Target, a single-stranded DNA-binding protein from Methanobrevibacter sp., or possibly one domain of it: MANINQVVLEGNLVKAAELSRWNDGTPYCRFTLANNESYKDKDGNWIDIPSFIDCVCKGAYAESMHKHLLKGRHITITGRIKQSRWTDEAGNKRSAIVIKVNEISLSPGSFQKEGQGLQQNQNQTPAQNQYQNNEPEYDAEADYVDSDIPF

Starting binder, a nanobody: QVQLVESGGGLVQAGGSLRLACIASGRTSDILAMAWFRQAPGKEREFVAAILDYNGNTYYGESVKGRFTISRDNAKNTVYLQMNRLKPEDTAVYFCAADGGGSGISVISDGYDFWGQGTQVTVSS

Folding the sequences together gives this model.
Amino acid sequence: MANINQVVLEGNLVKAAELSRWNDGTPYCRFTLANNESYKDKDGNWIDIPSFIDCVCKGAYAESMHKHLLKGRHITITGRIKQSRWTDEAGNKRSAIVIKVNEISLSPGSFQKEGQGLQQNQNQTPAQNQYQNNEPEYDAEADYVDSDIPF
Amino acid sequence: QVQLVESGGGLVQAGGSLRLACIASGRTSDILAMAWFRQAPGKEREFVAAILDYNGNTYYGESVKGRFTISRDNAKNTVYLQMNRLKPEDTAVYFCAADGGGSGISVISDGYDFWGQGTQVTVSS
Repeated sequence: MANINQVVLEGNLVKAAELSRWNDGTPYCRFTLANNESYKDKDGNWIDIPSFIDCVCKGAYAESMHKHLLKGRHITITGRIKQSRWTDEAGNKRSAIVIKVNEISLSPGSFQKEGQGLQQNQNQTPAQNQYQNNEPEYDAEADYVDSDIPF
Repeated sequence: QVQLVESGGGLVQAGGSLRLACIASGRTSDILAMAWFRQAPGKEREFVAAILDYNGNTYYGESVKGRFTISRDNAKNTVYLQMNRLKPEDTAVYFCAADGGGSGISVISDGYDFWGQGTQVTVSS
């Protein structure tokens, strides 16, 4: 019988999500959330200390959500914890905890107002789902094969 | 696969300054945070400072706040630790660390993915 594995996390994307495809054409979207814990320092000031949590979302849902998953965007996700393992190009064994995302809730009120922040809004220049390259340089194949590494 | 090499350690008199550098090589585009830790003989490894890639925020251990400054070069391959008003208590081996995609670890904990070999800083009284 499968054990319970559920997670709900809230955080901000540390960079724009990356949309890619597995060999069978299935889209998947990778992103990392900064999840903050607040602590009171010795001076009584609150400080936010982040942890970085890697997330993967797959399927048509991932493709449709990708355009909204911009750097700095605040979101809440639900999903399951998976350990991802792989061997890098140098032969070193690597592992990471990844959240397999089921649902993404976009937080309201995160607007770049035209006329207010005159910094450029080109953060919406995505590498769309036409990014057909199947050899992500980092760990997409490890994430795809789940965490069951024979080594 | 990220390699980290520290430099800039040495012997300095109390009240002096040193600037440490940590040069990252390999797959550096995935680094989310870089940090400095230190370990004095007989003590646990202590968080010194961290800098985040995505927003540039910096964090400091209580014992160094106001005296040390962490910074990063434009290429994000090199992180510096400017250490001012050094005290004998700052004597330790200083380690550079980088988080290359690990999950669930606070940026102030010593659970970073990659570590340098360390550089000795000795502050004489």

The site centres on a target strand running from Asp48 through Ile49, Pro50 and Ser51 to Phe52. All three of the nanobody's binding loops, CDR1, CDR2 and CDR3, touch the Phe52 ring, and CDR3 hydrogen-bonds to the strand's backbone. At the edge, the nanobody's framework meets the target's Asp41 and Lys42. Numbering runs sequentially along each chain and follows no antibody scheme.

All structures and effects on binding here are computed, and none has been tested by experiment. Each step mutates the working design, the best so far, and only improvements are carried forward.

## Step 1: position 32

Is the target predicted to be bound less tightly after L32I? No, more tightly, and the mutation enters the working design.

In CDR1, Leu32 rests on the target's Thr32 and Phe52. Isoleucine, which branches closer to the backbone, keeps Phe52 and trades Thr32 for Val14 and Lys15. The binder's Asp53 gains a salt bridge to target Lys71, and its Tyr54 leaves Phe52 and gains Asn12. These gains seem to outweigh the costs: binder Leu52 loses Pro50, Tyr59 loses a hydrogen bond to Asp48, and Asp30 nears the target's like-charged Glu18.

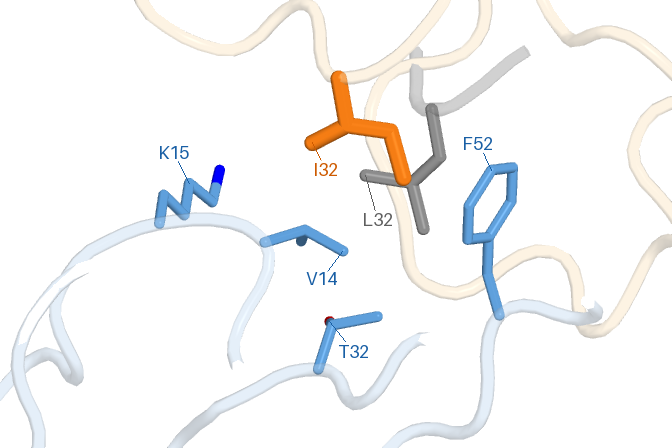
L32I beside target Val14, Lys15, Thr32 and Phe52, with the old side chain gray, the new one orange and target residues blue. These views use one predicted model apiece and draw its polar contacts as dashes; a bond that most other predictions lack is treated as absent in the text.

## Step 2: position 102

Should G102N be considered a downgrade from the working design? Yes, a predicted downgrade.

Gly102 in CDR3 hydrogen-bonds through its backbone to the target's Asp54. The asparagine variant has no reliable pose, so its contacts are unknown. Glycine may allow a close approach or a backbone bend that a side chain hinders.

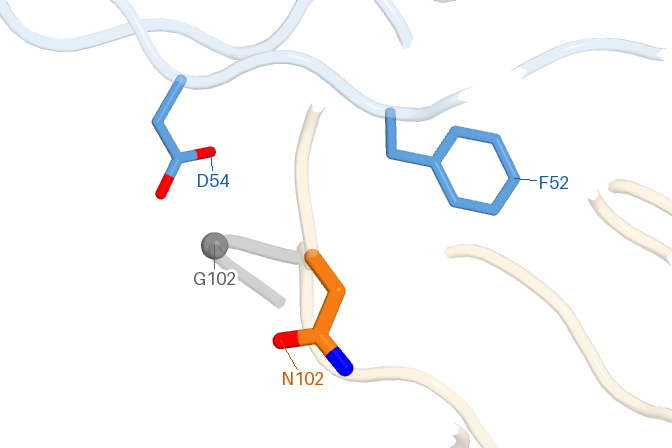
G102N laid onto the earlier pose, near target Phe52 and Asp54.

## Step 3: position 107

If only mutations that improve binding are worth making, does V107Y qualify? It doesn't; predicted binding drops steeply.

Val107 in CDR3 makes a backbone hydrogen bond with the target's Pro50 and nestles against Pro50 and Phe52. With tyrosine, the binder cannot be placed with confidence. The ring is probably too large for a spot where the two backbones must meet.

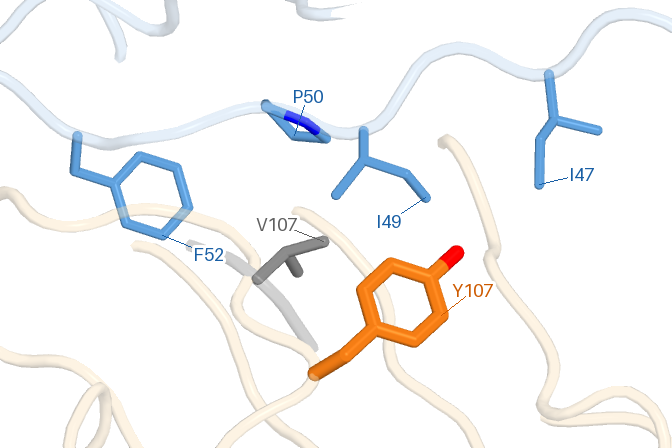
V107Y laid onto the earlier pose, near target Ile49, Pro50 and Phe52.

## Step 4: position 54

How does Y54P look for binding? Very poor, with a large predicted loss.

Tyr54 in CDR2 spreads across the target's Asn12, Val14, Ala34, Lys71 and Gly72. Proline is too small to cover that patch and also restricts the backbone, which may be why no convincing pose emerges.

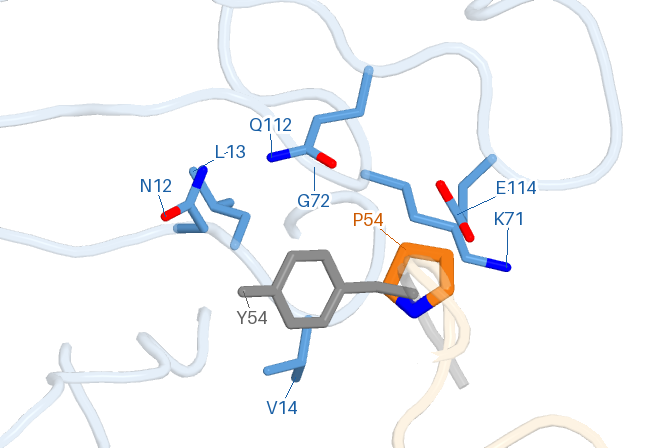
Y54P laid onto the earlier pose, near target Asn12, Val14, Lys71 and Gly72.

## Step 5: position 54 again

Is the target expected to be bound less tightly after Y54E? Yes, far less tightly.

Glutamate could in principle pair with the target's Lys71, but the pose becomes uncertain. Since it fails without proline's backbone restriction, the likely common cause is loss of the broad ring over target Val14 and Ala34.

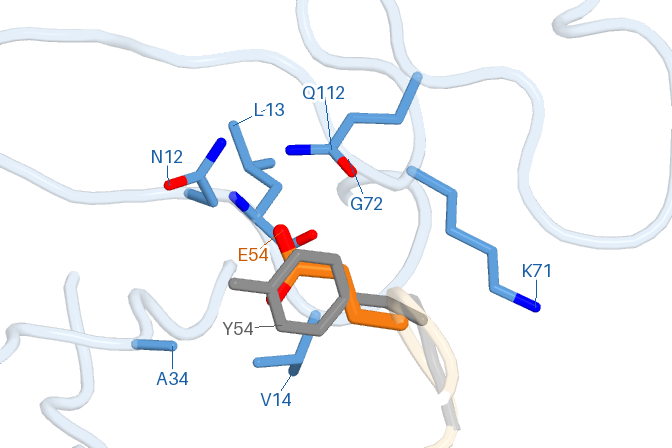
Y54E laid onto the earlier pose, near target Asn12, Val14, Ala34 and Lys71.

## Step 6: position 107 again

Does V107L count as a downgrade? Yes, the prediction is for weaker binding.

Leucine is hydrophobic like valine and only one carbon larger, yet it gives no dependable pose. Taken with tyrosine, this suggests that the space by the target's Pro50 and Phe52 suits a short, branched side chain.

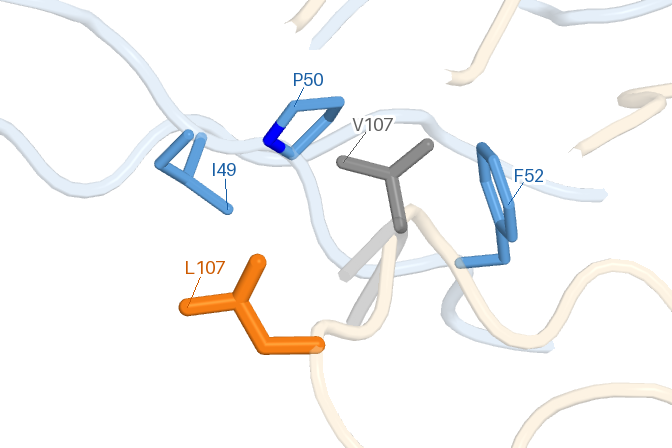
V107L laid onto the earlier pose, near target Ile49, Pro50 and Phe52.

## Step 7: positions 32 and 106

Does I32L+S106A qualify as an improvement? It doesn't; modelled binding falls sharply.

The first mutation undoes step 1, giving up the isoleucine that lies on target Val14, Lys15 and Phe52. The second removes the hydroxyl of CDR3's Ser106, which only grazes target Ile49, Pro50 and Ser51. The new pose is unresolved. The reversal is already known to be unfavorable, and alanine may add to the cost.

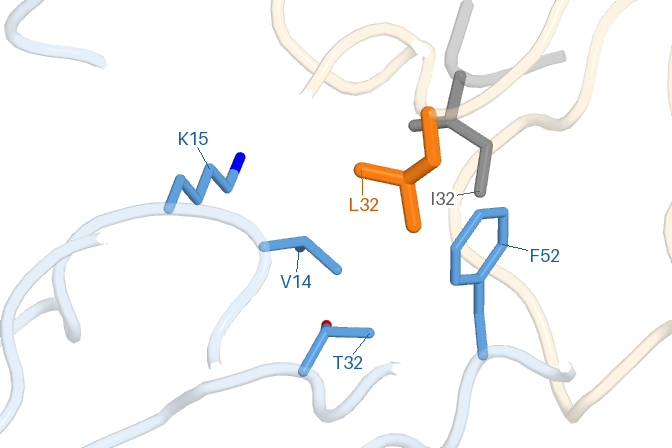
I32L beside target Val14, Lys15, Thr32 and Phe52.

## Step 8: positions 105 and 106

How does I105R+S106V look for binding? Poor; predicted binding deteriorates greatly.

Ile105 in CDR3 makes a backbone hydrogen bond with the target's Phe52, and Ser106 lies next to the same strand. A long, charged arginine and a branched valine could each disturb this pairing, but with no trustworthy pose and two simultaneous mutations, neither can be singled out.

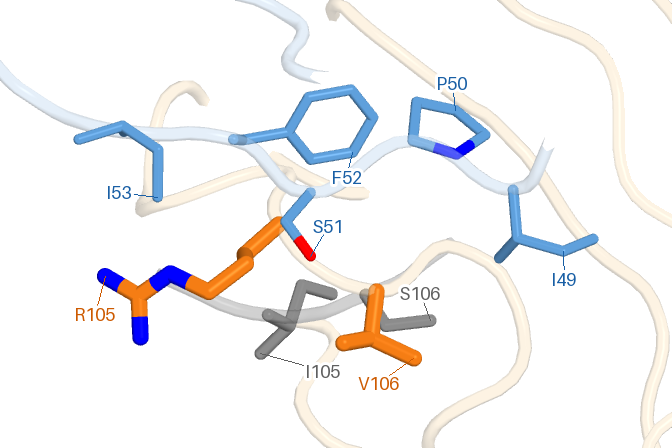
I105R+S106V laid onto the earlier pose, near target Ile49 through Ile53.

## Step 9: position 55

Will the target be bound less tightly after N55Y? Yes, much less tightly in the prediction.

Asn55 in CDR2 has no consistent contact with the target, and the tyrosine variant has no firm pose, so contacts do not explain the loss. Asparagine often supports tight turns and may help position the binder's Asp53 and Tyr54.

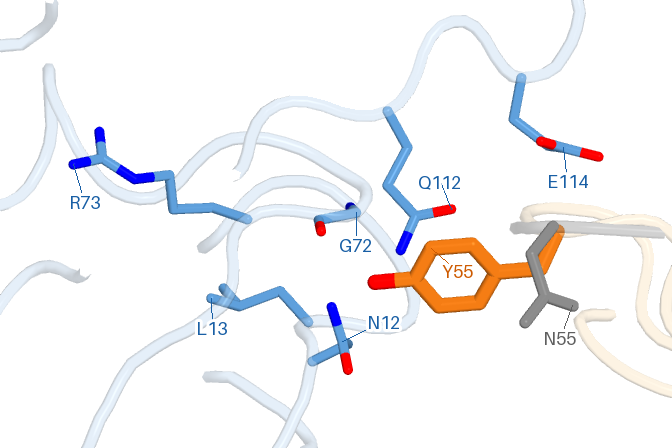
N55Y laid onto the earlier pose, near target Asn12, Leu13, Gly72 and Arg73.

## Step 10: position 53

Should D53E be considered a downgrade? Yes, it is a computed step down.

Glutamate keeps the salt bridge that CDR2's Asp53 makes with the target's Lys71, but the binder shifts. The extra carbon may preserve the charge pair at the expense of the fit around it.

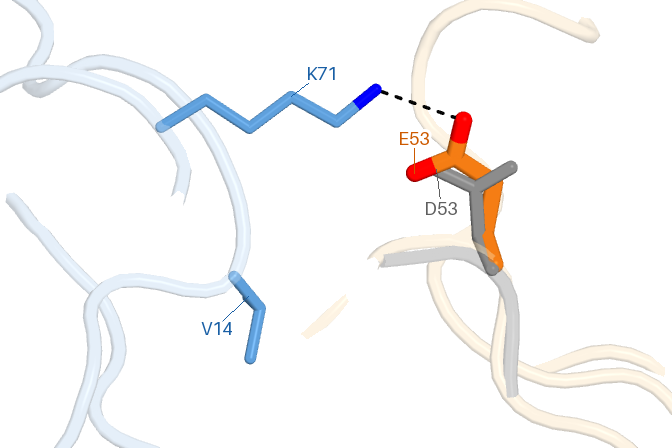
D53E near target Val14 and Lys71, with the old binder laid onto the new pose.

## Step 11: position 106

Does S106D make the cut for better binding? It doesn't; expected binding goes down a long way.

Ser106 merely brushes the target's Ile49, Pro50 and Ser51, yet aspartate leaves the pose in doubt. Alanine and valine also appeared in losing variants, though with other mutations. Serine's small, neutral, polar side chain may help shape this part of CDR3.

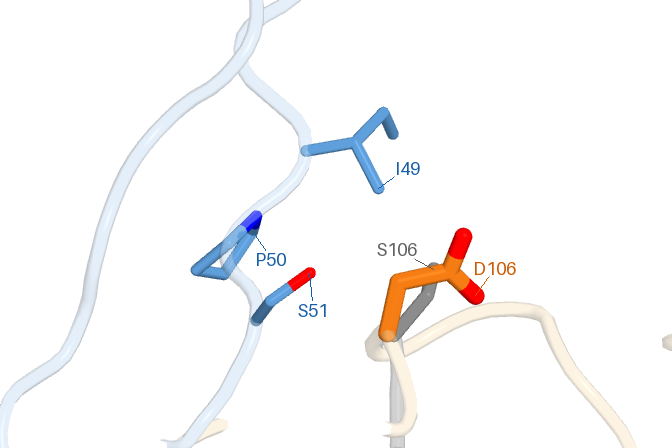
S106D beside target Ile49, Pro50 and Ser51.

## Step 12: positions 30 and 100

How does D30G+G100E look for binding? Poor; modelled binding weakens.

Asp30 in CDR1 forms a salt bridge with the target's Lys15, despite nearby Glu18. Glycine gives that up, and Glu100 in CDR3, like the glycine it replaces, hardly reaches Lys15. The binder shifts: its Ser103 gains a hydrogen bond to target Ile97, while Gly102 loses its bond to Asp54. The lost charge pair is a plausible cause, but neither mutation is tested alone.

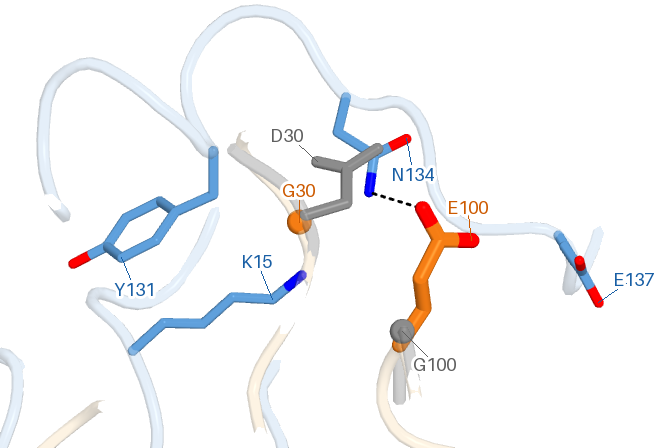
D30G+G100E near target Lys15, with the old binder laid onto the new pose.

## Step 13: position 52

Is the target predicted to be bound less tightly after L52V? No, more tightly, so Val52 joins the working design.

Both leucine and valine at this CDR2 position lean on the target's Phe52. The only new contact is between framework Glu62 and target Lys42. The shorter side chain may let the binder settle better, though the contacts say little about why.

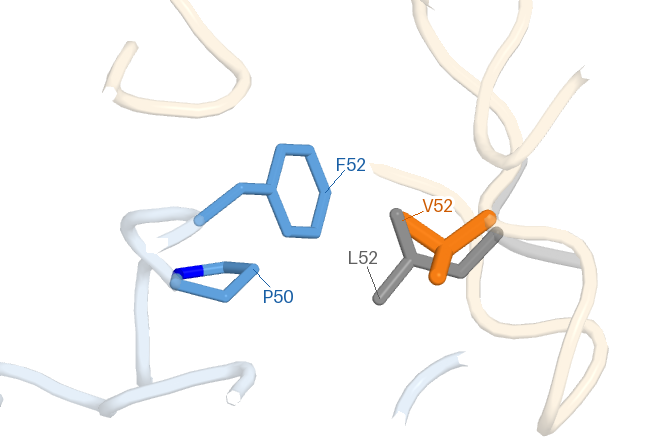
L52V beside target Pro50 and Phe52.

## Step 14: position 99

Is D99I a downgrade from the working design? No, a predicted upgrade, and it is carried forward.

Asp99 in CDR3 scarcely meets the target's Phe52, whereas isoleucine packs against the ring. The pose adjusts, and binder Ser103 gains a backbone hydrogen bond with Phe52. A hydrophobic group probably suits this aromatic neighbor better than a charge that prefers water.

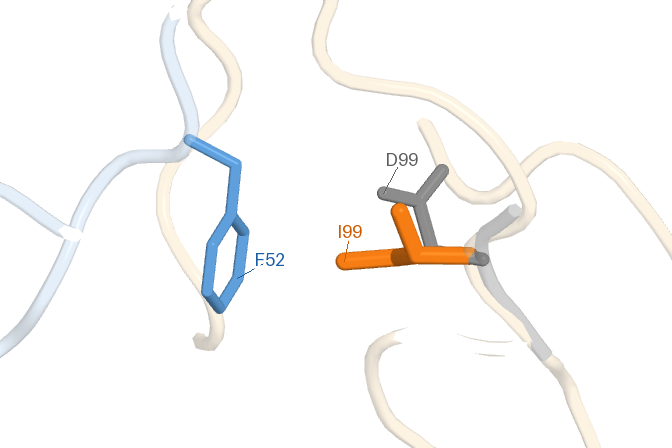
D99I beside target Phe52, with the old binder laid onto the new pose.

## Step 15: positions 102 and 107

Does G102V+V107W qualify as an improvement? It doesn't; predicted binding plunges.

Val102 touches the target's Asp54 but lacks glycine's hydrogen bond. Trp107 loses valine's hold on target Pro50 and Phe52 and only skims Ile49. In the shifted pose, binder Ile105 takes over Pro50 and Tyr59 bonds to Asp48, but the salt bridge from framework Lys65 to target Asp41 breaks. Both positions have resisted enlargement before, so both mutations may contribute.

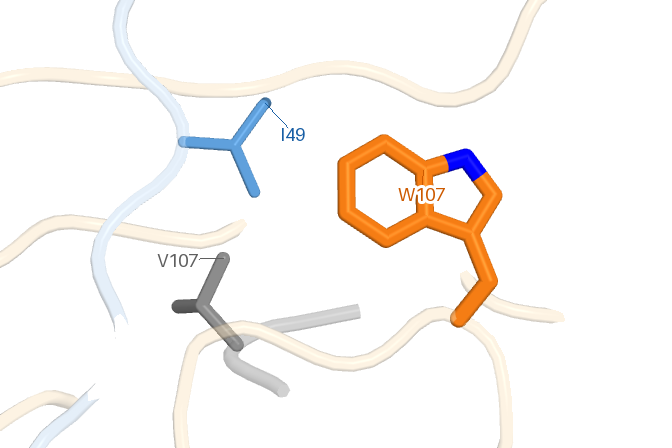
V107W near target Ile49, with the old binder laid onto the new pose.

## Step 16: positions 100 and 105

How does G100T+I105Q look for binding? Promising: computed binding improves, and both mutations enter the working design.

Neither glycine nor threonine at binder position 100 makes steady contact with the target, and Gln105 keeps isoleucine's backbone bond with target Phe52. The pose shifts and binder Tyr59 loses Ile49, so contacts do not account for the gain. Threonine might stiffen CDR3 and glutamine might suit water exposure, but their effects cannot be separated.

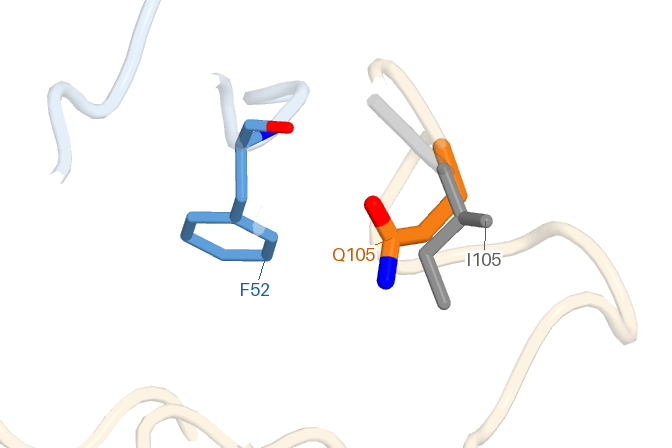
I105Q beside target Phe52.

## Step 17: position 54 revisited

Is the target expected to be bound less tightly after Y54N? Yes, less tightly.

Asparagine keeps the target's Val14 and Lys71 but loses Asn12, Ala34 and Gly72. The binder moves, and its Asp53 loses the salt bridge to Lys71. As with proline and glutamate, a smaller side chain seems unable to replace the ring.

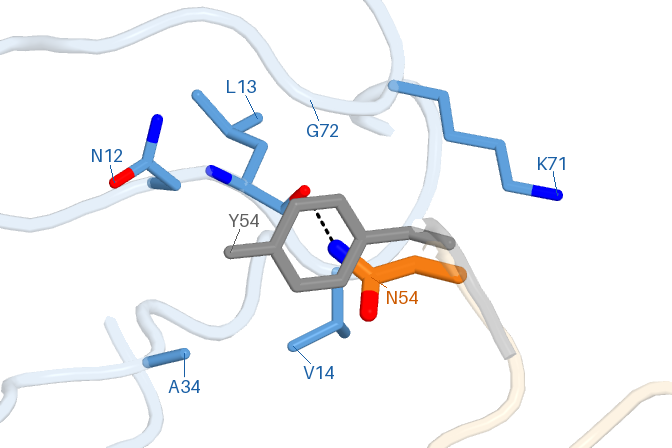
Y54N beside target Asn12, Val14, Ala34, Lys71 and Gly72.

## Step 18: position 102 revisited

Should G102L be considered a downgrade? Yes, a large one in the prediction.

Leucine forfeits Gly102's backbone hydrogen bonds to the target's Asp54 and makes only glancing contact with it and Phe52. Binder Ser103 also loses its bond to Phe52, while Tyr59 regains Ile49. Here too, a side chain apparently keeps CDR3 from lying against the strand.

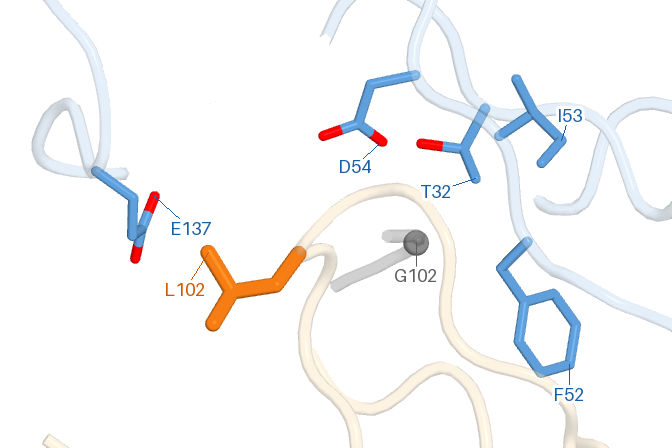
G102L beside target Phe52, Ile53 and Asp54.

## What this target wants

The best design overall carries L32I+L52V+D99I+G100T+I105Q. It has a confidently modelled interface and is predicted to bind far better than the starting nanobody.

Its sequence: QVQLVESGGGLVQAGGSLRLACIASGRTSDIIAMAWFRQAPGKEREFVAAIVDYNGNTYYGESVKGRFTISRDNAKNTVYLQMNRLKPEDTAVYFCAAITGGSGQSVISDGYDFWGQGTQVTVSS

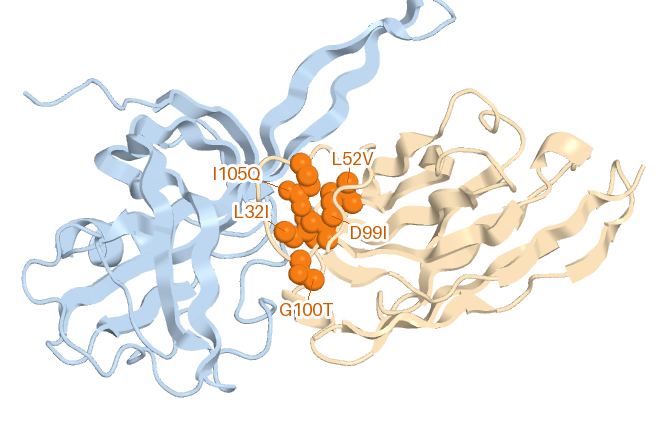
The final complex, with the target pale blue, the binder pale orange and side chains that differ from the start as orange spheres.

The predictions favor compact hydrophobic side chains around the target's Phe52: Ile32, Val52, Ile99 and Val107 in the binder, alongside Ala33. They also favor a CDR3 that lies close to the target's strand, with backbone hydrogen bonds from Gly102 to Asp54, from Ser103, Gly104 and Gln105 to Phe52, and from Val107 to Pro50.

Around this core, the models prefer the binder's broad Tyr54 ring over target Asn12, Val14, Ala34, Lys71 and Gly72. They retain salt bridges from binder Asp30, Asp53 and Lys65 to target Lys15, Lys71 and Asp41, respectively, with aspartate preferred to glutamate at 53. Thr100 and Gln105 are supported only as a pair.

In the binder, the predictions argue against adding a side chain at 102, enlarging Val107, shrinking Tyr54 or returning a charge to 99. They also favor keeping Asn55 and Ser106, which make little contact with the target yet prove costly to replace in the variants modelled.